# Reshaping a nanobody against UPF0102 protein E7359_03390

The target is UPF0102 protein E7359_03390 from Eubacteriales, or possibly one domain of it: MNNHVVGILGEKLAVKYLKKNGYKILENNYKNKIGEIDIICLDKISKETVFIEVKSRETLAYGLPSEAVDFKKQKKIRDVASLYLLINKKYDDKVRFDVLEIVDKKIYNHIKYAF

The starting binder is a nanobody (VHH): EVQLVESGGGVVQPGGSLRLSCAASGFDSYIYPMYWYRQAAGIERELIASIKISGRTTYVDSVKGRFTISRDNSENTMYLQMNSLRAEDTGLYYCAKPEKFVFSGRPPPPLNELVWGQGTLVTVSS

Predicted complex (target, then binder):
Amino acid sequence: MNNHVVGILGEKLAVKYLKKNGYKILENNYKNKIGEIDIICLDKISKETVFIEVKSRETLAYGLPSEAVDFKKQKKIRDVASLYLLINKKYDDKVRFDVLEIVDKKIYNHIKYAF
Amino acid sequence: EVQLVESGGGVVQPGGSLRLSCAASGFDSYIYPMYWYRQAAGIERELIASIKISGRTTYVDSVKGRFTISRDNSENTMYLQMNSLRAEDTGLYYCAKPEKFVFSGRPPPPLNELVWGQGTLVTVSS
Repeated sequence: MNNHVVGILGEKLAVKYLKKNGYKILENNYKNKIGEIDIICLDKISKETVFIEVKSRETLAYGLPSEAVDFKKQKKIRDVASLYLLINKKYDDKVRFDVLEIVDKKIYNHIKYAF
Repeated sequence: EVQLVESGGGVVQPGGSLRLSCAASGFDSYIYPMYWYRQAAGIERELIASIKISGRTTYVDSVKGRFTISRDNSENTMYLQMNSLRAEDTGLYYCAKPEKFVFSGRPPPPLNELVWGQGTLVTVSS
């Protein structure tokens, strides 16, 4: 299965997981002039607007650490999110940046406040 | 890569005016809240004005009505228009942005969580 198809499946699994766990999906594959965010959703319990980075892996095999989003990517995601909030007049919202890790077509970890 | 460069400071008589500039590079300043701080001799830096991503501005009481913060997004530059200057306005003026994106509402992050310019000196003297 090529990387494009794996990425699409991972994002679909993330959306299904989020809906099941009390999130409302606001955007899937959001893009603006600064860049893109995989998923934007509302945590219905905390009332936070959540920006999700989806990371797909084939295996937990030793040799590749399960690392947080690198600093450069974090900065990009934050800037994209800021423009989203500005465009949608949501600049007073509580927000959160999460990582969803998918391994072998399953949600492995949901890291809240990942950055 | 992220830089803030203040300019426009100088010597001015009481009652005079100055316009300070804060040129930003390495990021889009309009998607961050931005701040002006000043530091008088022997005193810790104090917040004097802020502008949120919404465009809303806030000022400390000592400058309210005299100072105006604004920004020009096309030039990636923030300004502080200072009118009716007083001797107590003398000090080093800094622009700042948060290291991380933060929301509007509450005060700016702690001083060690801000990105600073080099400062521009304002002297108000007879």

The target site comprises a helical face from Lys75 to Leu86, loop residues Lys33, Ile34 and Lys90 to Asp93, and strand residue Val95. All structures and binding changes here are computed, not measured. Numbering is sequential along each chain, without an antibody scheme. Each step mutates the parent sequence, the best binder so far.

## The three binding loops

Step 1 makes Ile53Val/Ser54Met in CDR2 of the starting binder, which has no reliable pose to show contacts. Predicted target engagement is reduced, so the parent stays. The variant cannot be placed either, leaving the cause unknown.

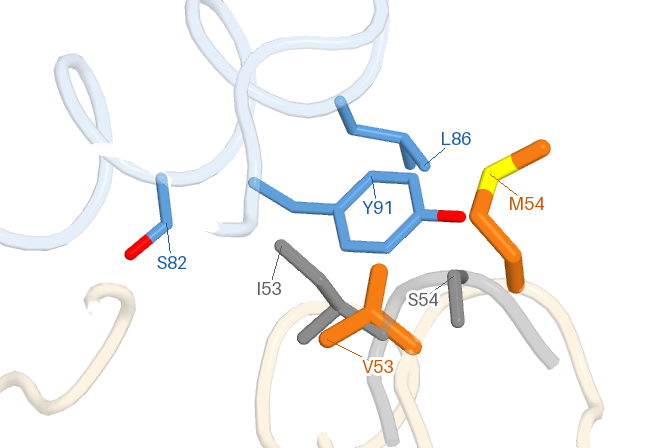
Ile53Val/Ser54Met, with old side chains gray, new ones orange, and target Ser82, Leu86 and Tyr91 blue. Here and below, any dashes link polar atoms that lie close in one sampled model; a bond that most other predictions lack is treated as absent in the text.

Step 2 makes Asp28Tyr/Phe103Pro, in CDR1 and CDR3 of the same unplaced binder. It is a large predicted gain for binding and becomes the parent sequence. A pose emerges with Tyr28 against target Lys33 and Ile34, and Pro103 against target Val95. The aromatic ring may supply packing surface while proline stiffens CDR3, but their contributions cannot be separated.

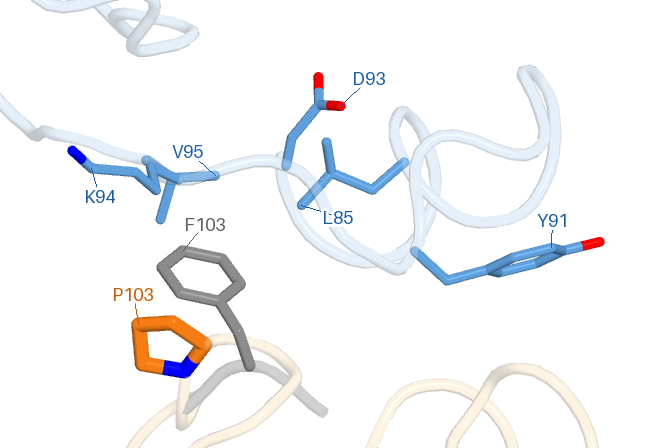
Phe103Pro with target Leu85, Tyr91 and Val95.

Step 3 is Ile31Val/Ser54Val. Ile31 rests on target Asp79, Ser82 and Leu83, its backbone hydrogen-bonded to that serine, while Ser54 touches target Tyr91. The modelled interface is much worse than the parent's. No dependable pose remains, perhaps partly because the shorter Val31 fills less space against the helix.

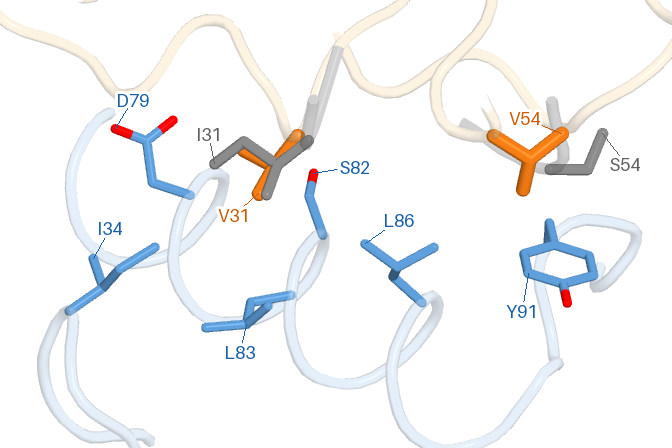
Ile31Val/Ser54Val with target Asp79, Ser82, Leu83 and Tyr91.

Step 4 is Tyr30His/Ser104Leu. Tyr30 hydrogen-bonds to target Lys33 and lies against Leu86; the binder's Ser104 bonds to target Asp92 and the Tyr91 backbone. The pair is predicted to be highly detrimental. The pose becomes uncertain, plausibly because histidine lacks tyrosine's reach and leucine has no hydroxyl.

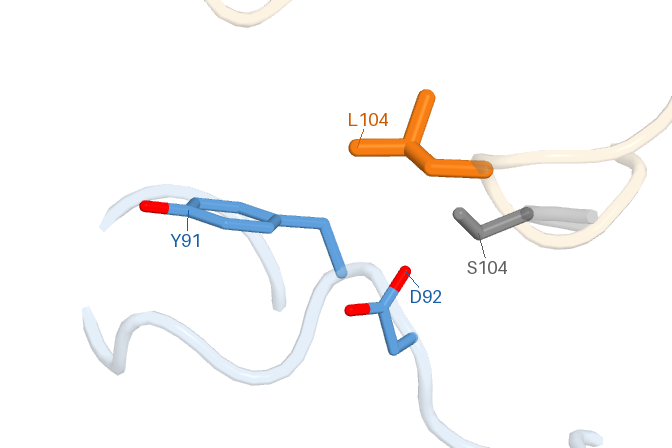
Ser104Leu with target Tyr91 and Asp92.

## Along the target helix

Step 5, Tyr32Phe/Ser54Asn, changes a tyrosine that contacts and hydrogen-bonds to target Asp79, and the serine beside target Tyr91. The variant is expected to bind less strongly than the parent. Both positions keep their neighbours, but phenylalanine cannot make the hydrogen bond. That is a likely cost, although contacts also rearrange elsewhere.

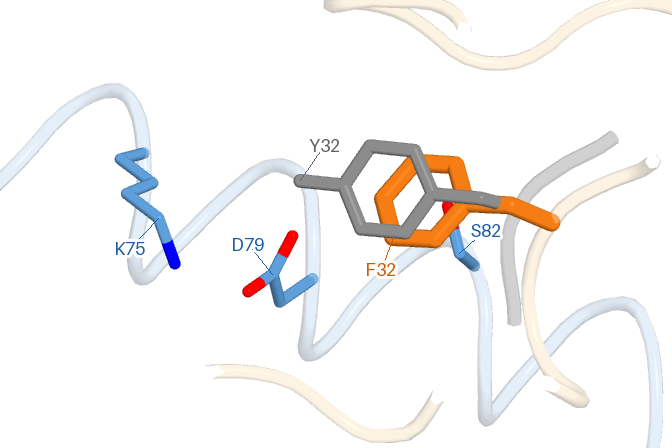
Tyr32Phe with target Lys75, Asp79 and Ser82.

Step 6, Ile31Lys/Lys100Glu, replaces the helix-facing isoleucine and a CDR3 lysine lying against target Arg78, itself positive. Predicted binding drops sharply, and no reliable pose survives. Glutamate looks complementary to arginine, but putting a charge in the packed space of Ile31 may outweigh any benefit.

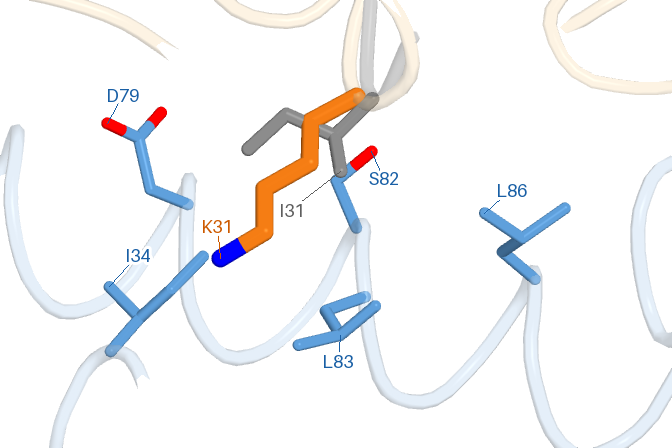
Ile31Lys, laid onto the parent's pose, with target Asp79, Ser82 and Leu83.

Step 7, Ile53Met/Lys100Gly, changes the isoleucine on target Tyr91 and the lysine on target Arg78. Computed engagement is reduced. Met53 moves to target Ser82 and Leu86, while Gly100 only grazes target Arg78. The binder's Phe101 and Pro103 also lose contacts, suggesting that glycine loosens CDR3.

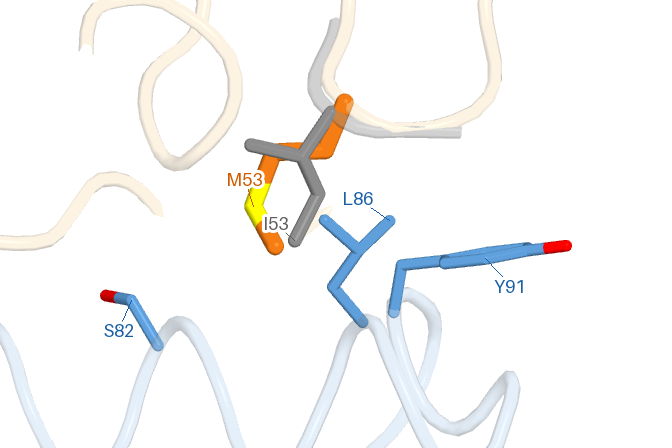
Ile53Met with target Ser82, Leu86 and Tyr91.

## CDR3 and the target loop

Step 8 is Pro33Ser/Ser104Asp. The binder's Pro33 has no lasting contact, while Ser104 hydrogen-bonds to target Tyr91 and Asp92. This is a predicted gain, and both mutations join the parent sequence. Asp104 lies against target Tyr91, pairing backbone to backbone, and the backbones of binder residues 104 and 105 bond to target Asp92. Gly26 gains a backbone bond to target Lys75. Despite some lost helix contacts, a better-aligned CDR3 may explain the gain, though Ser33 could help indirectly.

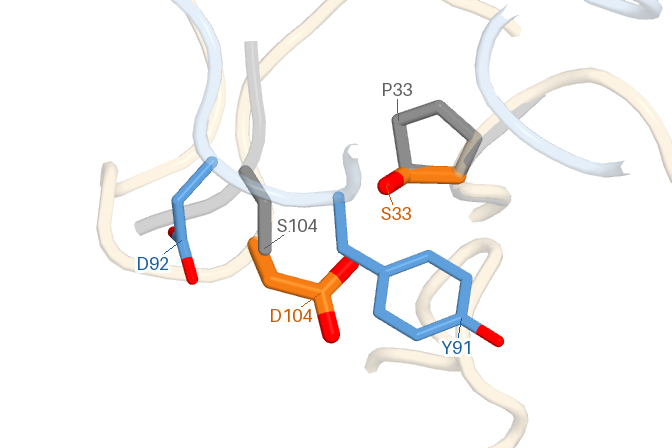
Pro33Ser/Ser104Asp with target Tyr91 and Asp92, the old binder laid onto the new pose.

Step 9, Lys100Asp/Asp104Leu, alters the lysine beside target Arg78 and the aspartate on target Tyr91 and Asp92. The computed interface is worse than the parent's. Asp100 forms a salt bridge with target Arg78, but the pose shifts and Leu104 merely brushes target Asp93. The lost loop bonds probably outweigh this bridge and another from Arg56 to target Asp92.

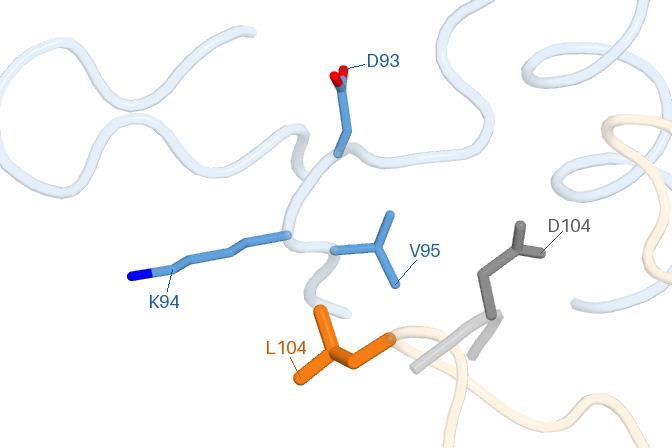
Asp104Leu with target Asp93, Lys94 and Val95, the old binder laid onto the new pose.

Step 10 is Glu99Ala/Pro103Phe. Glu99 scarcely reaches target Arg78, and Pro103 now sits against target Asp92. The pair is expected to be very detrimental. The binder can no longer be placed reliably, which fits a loop-shaping role for proline, although Ala99 may share responsibility.

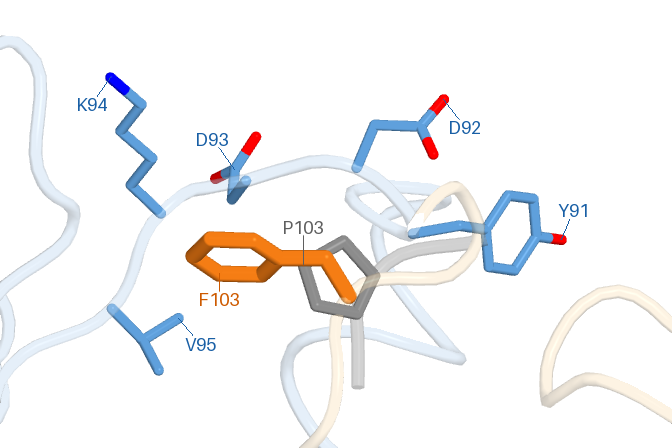
Pro103Phe with target Tyr91, Asp92 and Val95.

## Between the helix and target Tyr91

Step 11, Ile31Leu/Ile53Val, exchanges the isoleucines on the target helix and target Tyr91, respectively. The variant is predicted to bind far less strongly. Leu31 keeps the same partners and Val53 adds target Leu86, but Tyr28 leaves target Lys33. These modest differences do not explain so large a loss; side-chain shape may matter.

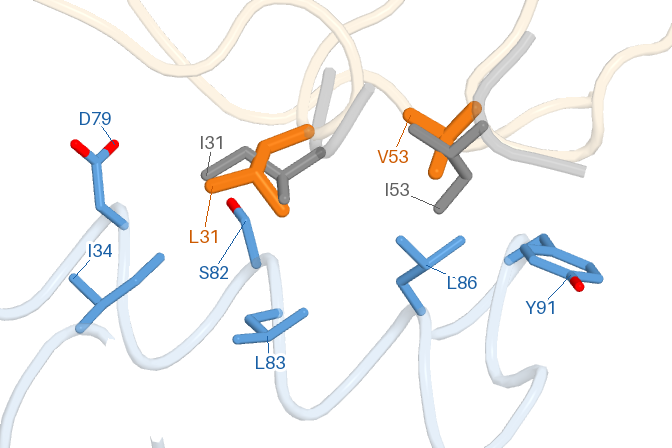
Ile31Leu/Ile53Val with target Ser82, Leu83, Leu86 and Tyr91.

Step 12 is Ile53Met/Gly105Arg. Ile53 touches target Tyr91, and the Gly105 backbone bonds to target Asp92. Predicted binding rises, making this the parent sequence. Met53 spans target Ser82, Leu85, Leu86 and Tyr91, while Arg105 keeps the backbone bond and adds packing against target Asp92. Flexible methionine seems suited to this largely nonpolar patch, and arginine to the acidic loop. Met53 also appeared in the loss at step 7, so context probably matters.

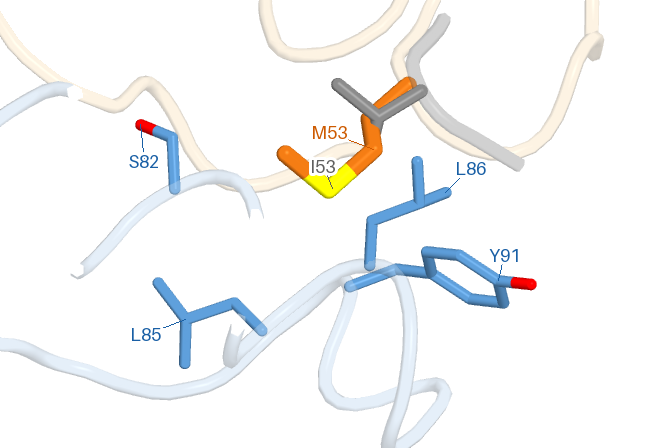
Ile53Met with target Ser82, Leu85, Leu86 and Tyr91.

## Across the binding face and its surroundings

Step 13 is Gly26Trp/Asp104Leu. Both old residues bond through their backbones, Gly26 to target Lys75 and Asp104 to target Tyr91 and Asp92. Modelled engagement is greatly reduced. Leu104 preserves the loop contacts this time, but Trp26 loses its bond and framework Val2 leaves target Lys75. Tryptophan may be too bulky for this edge.

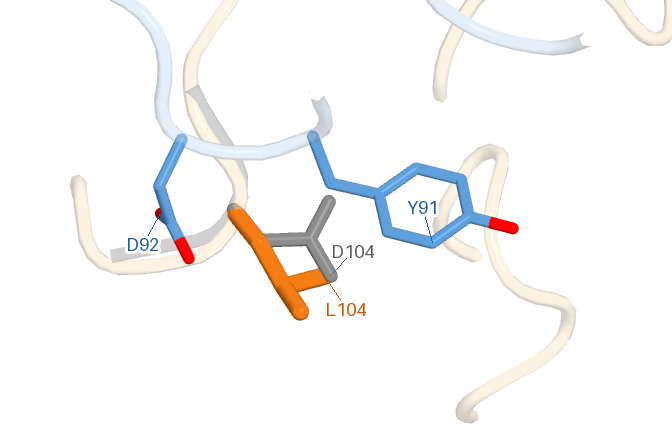
Asp104Leu with target Tyr91 and Asp92.

Step 14, Thr58Ser/Asn112Asp, changes CDR2 and CDR3 residues with no persistent target contact. It is predicted to be roughly binding-neutral, and the parent stays. Neither replacement engages the target, which probably explains the result.

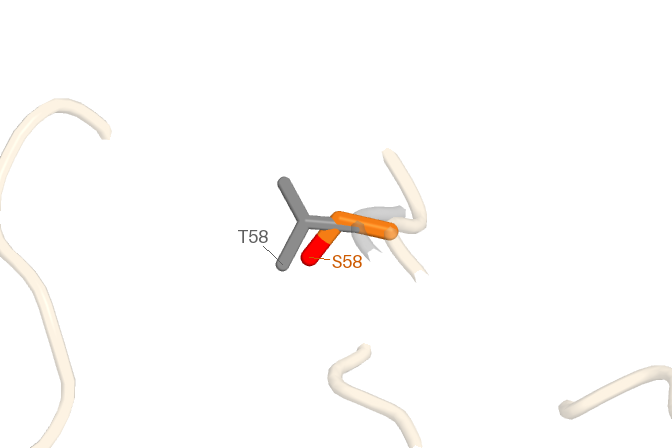
Thr58Ser, with no target residue near enough to draw.

Step 15, Ile31Leu/Ser54Asp, revisits the isoleucine on the target helix and the serine on target Tyr91. The predicted interface is much worse. Both keep their partners, yet Tyr28 loses target Lys33, and the binder's Tyr32 and Met53 lose target Ser82. The echo of step 11 suggests that leucine's different branching displaces CDR1.

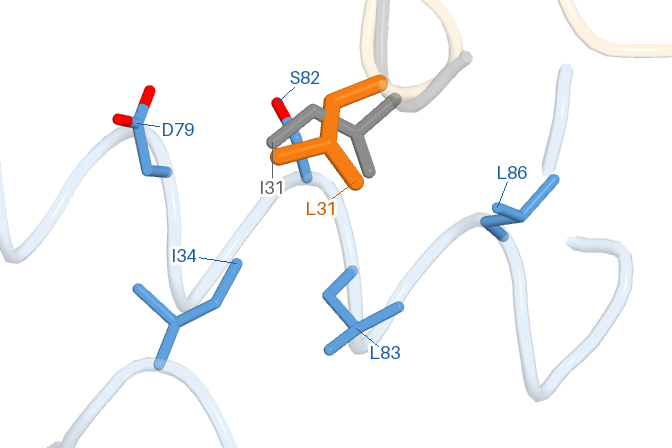
Ile31Leu with target Ile34, Asp79, Ser82 and Leu83.

Step 16, Arg106Gln/Asn112Asp, alters two CDR3 residues without stable target partners. It is expected to be about neutral and is not carried forward. The replacements also make no lasting contact, so charge here seems to matter little.

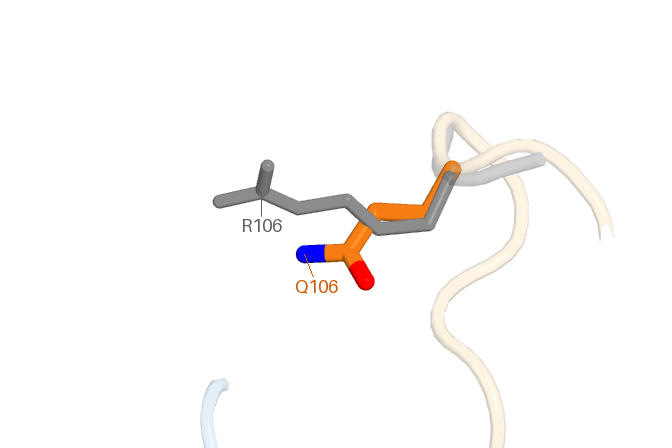
Arg106Gln, with no target residue near enough to draw.

Step 17 is Tyr30Ile/Phe101Tyr. Tyr30 meets target Lys33 and Leu86, while Phe101 nestles among target Leu85, Tyr91 and Val95. The variant is computed to bind much less strongly. Ile30 keeps the packing but loses the bond to target Lys33. Tyr101 gains bonds to the target backbone at Lys90, Tyr91 and Asp93, but stops packing against Tyr91. The new bonds apparently fail to repay these losses.

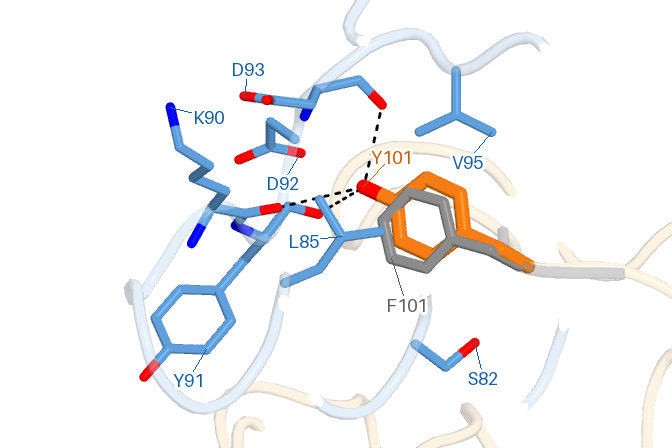
Phe101Tyr with target Leu85, Lys90, Tyr91, Asp93 and Val95.

Step 18, Asp104Trp/Arg105His, replaces the pair holding target Tyr91 and Asp92. Predicted binding drops steeply. Both new residues only skim the loop, their backbone bonds vanish, and the binder's Val2 and Gly26 release target Lys75. The rings may prevent the backbones from approaching closely.

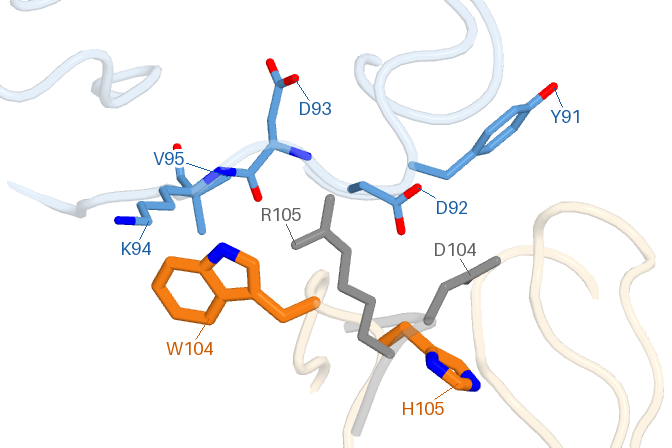
Asp104Trp/Arg105His with target Tyr91 to Val95, the old binder laid onto the new pose.

## The whole interface

The best design comes from step 12 and carries Asp28Tyr/Pro33Ser/Ile53Met/Phe103Pro/Ser104Asp/Gly105Arg: EVQLVESGGGVVQPGGSLRLSCAASGFYSYIYSMYWYRQAAGIERELIASIKMSGRTTYVDSVKGRFTISRDNSENTMYLQMNSLRAEDTGLYYCAKPEKFVPDRRPPPPLNELVWGQGTLVTVSS

It is predicted to bind far better than the start, with moderate confidence in its interface.

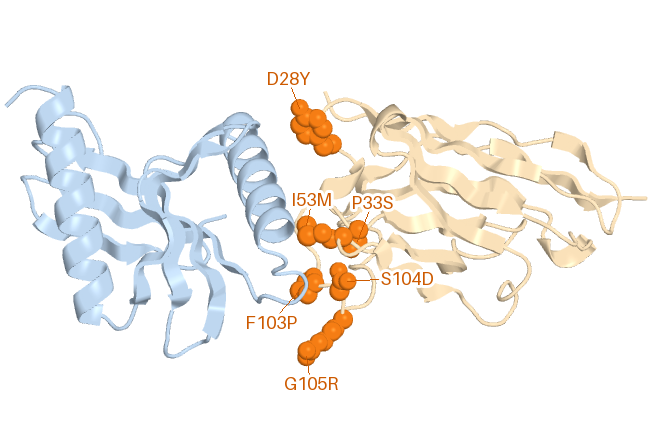
The final complex, with the target pale blue, the binder pale orange and mutated side chains as orange spheres.

Because mutations come in pairs, single-position preferences are inferences. In CDR1, the predictions favor an aromatic residue at 28 against target Lys33 and Ile34, hydrogen-bonding tyrosines at 30 and 32, isoleucine specifically at 31, and glycine at 26. In CDR2, they favor flexible, nonpolar Met53 between the helix and target Tyr91, with small Ser54 alongside.

In CDR3, they favor Phe101 in the nonpolar patch, proline at 103, and Asp104 and Arg105 presenting their backbones to the target loop. Lys100 is retained despite the like charge of target Arg78, since no variant replacing it improves. The predictions disfavor bulky hydrophobic residues at 26, 103 and 104, even conservative swaps at 31, and trading established packing or backbone bonds for new polar contacts.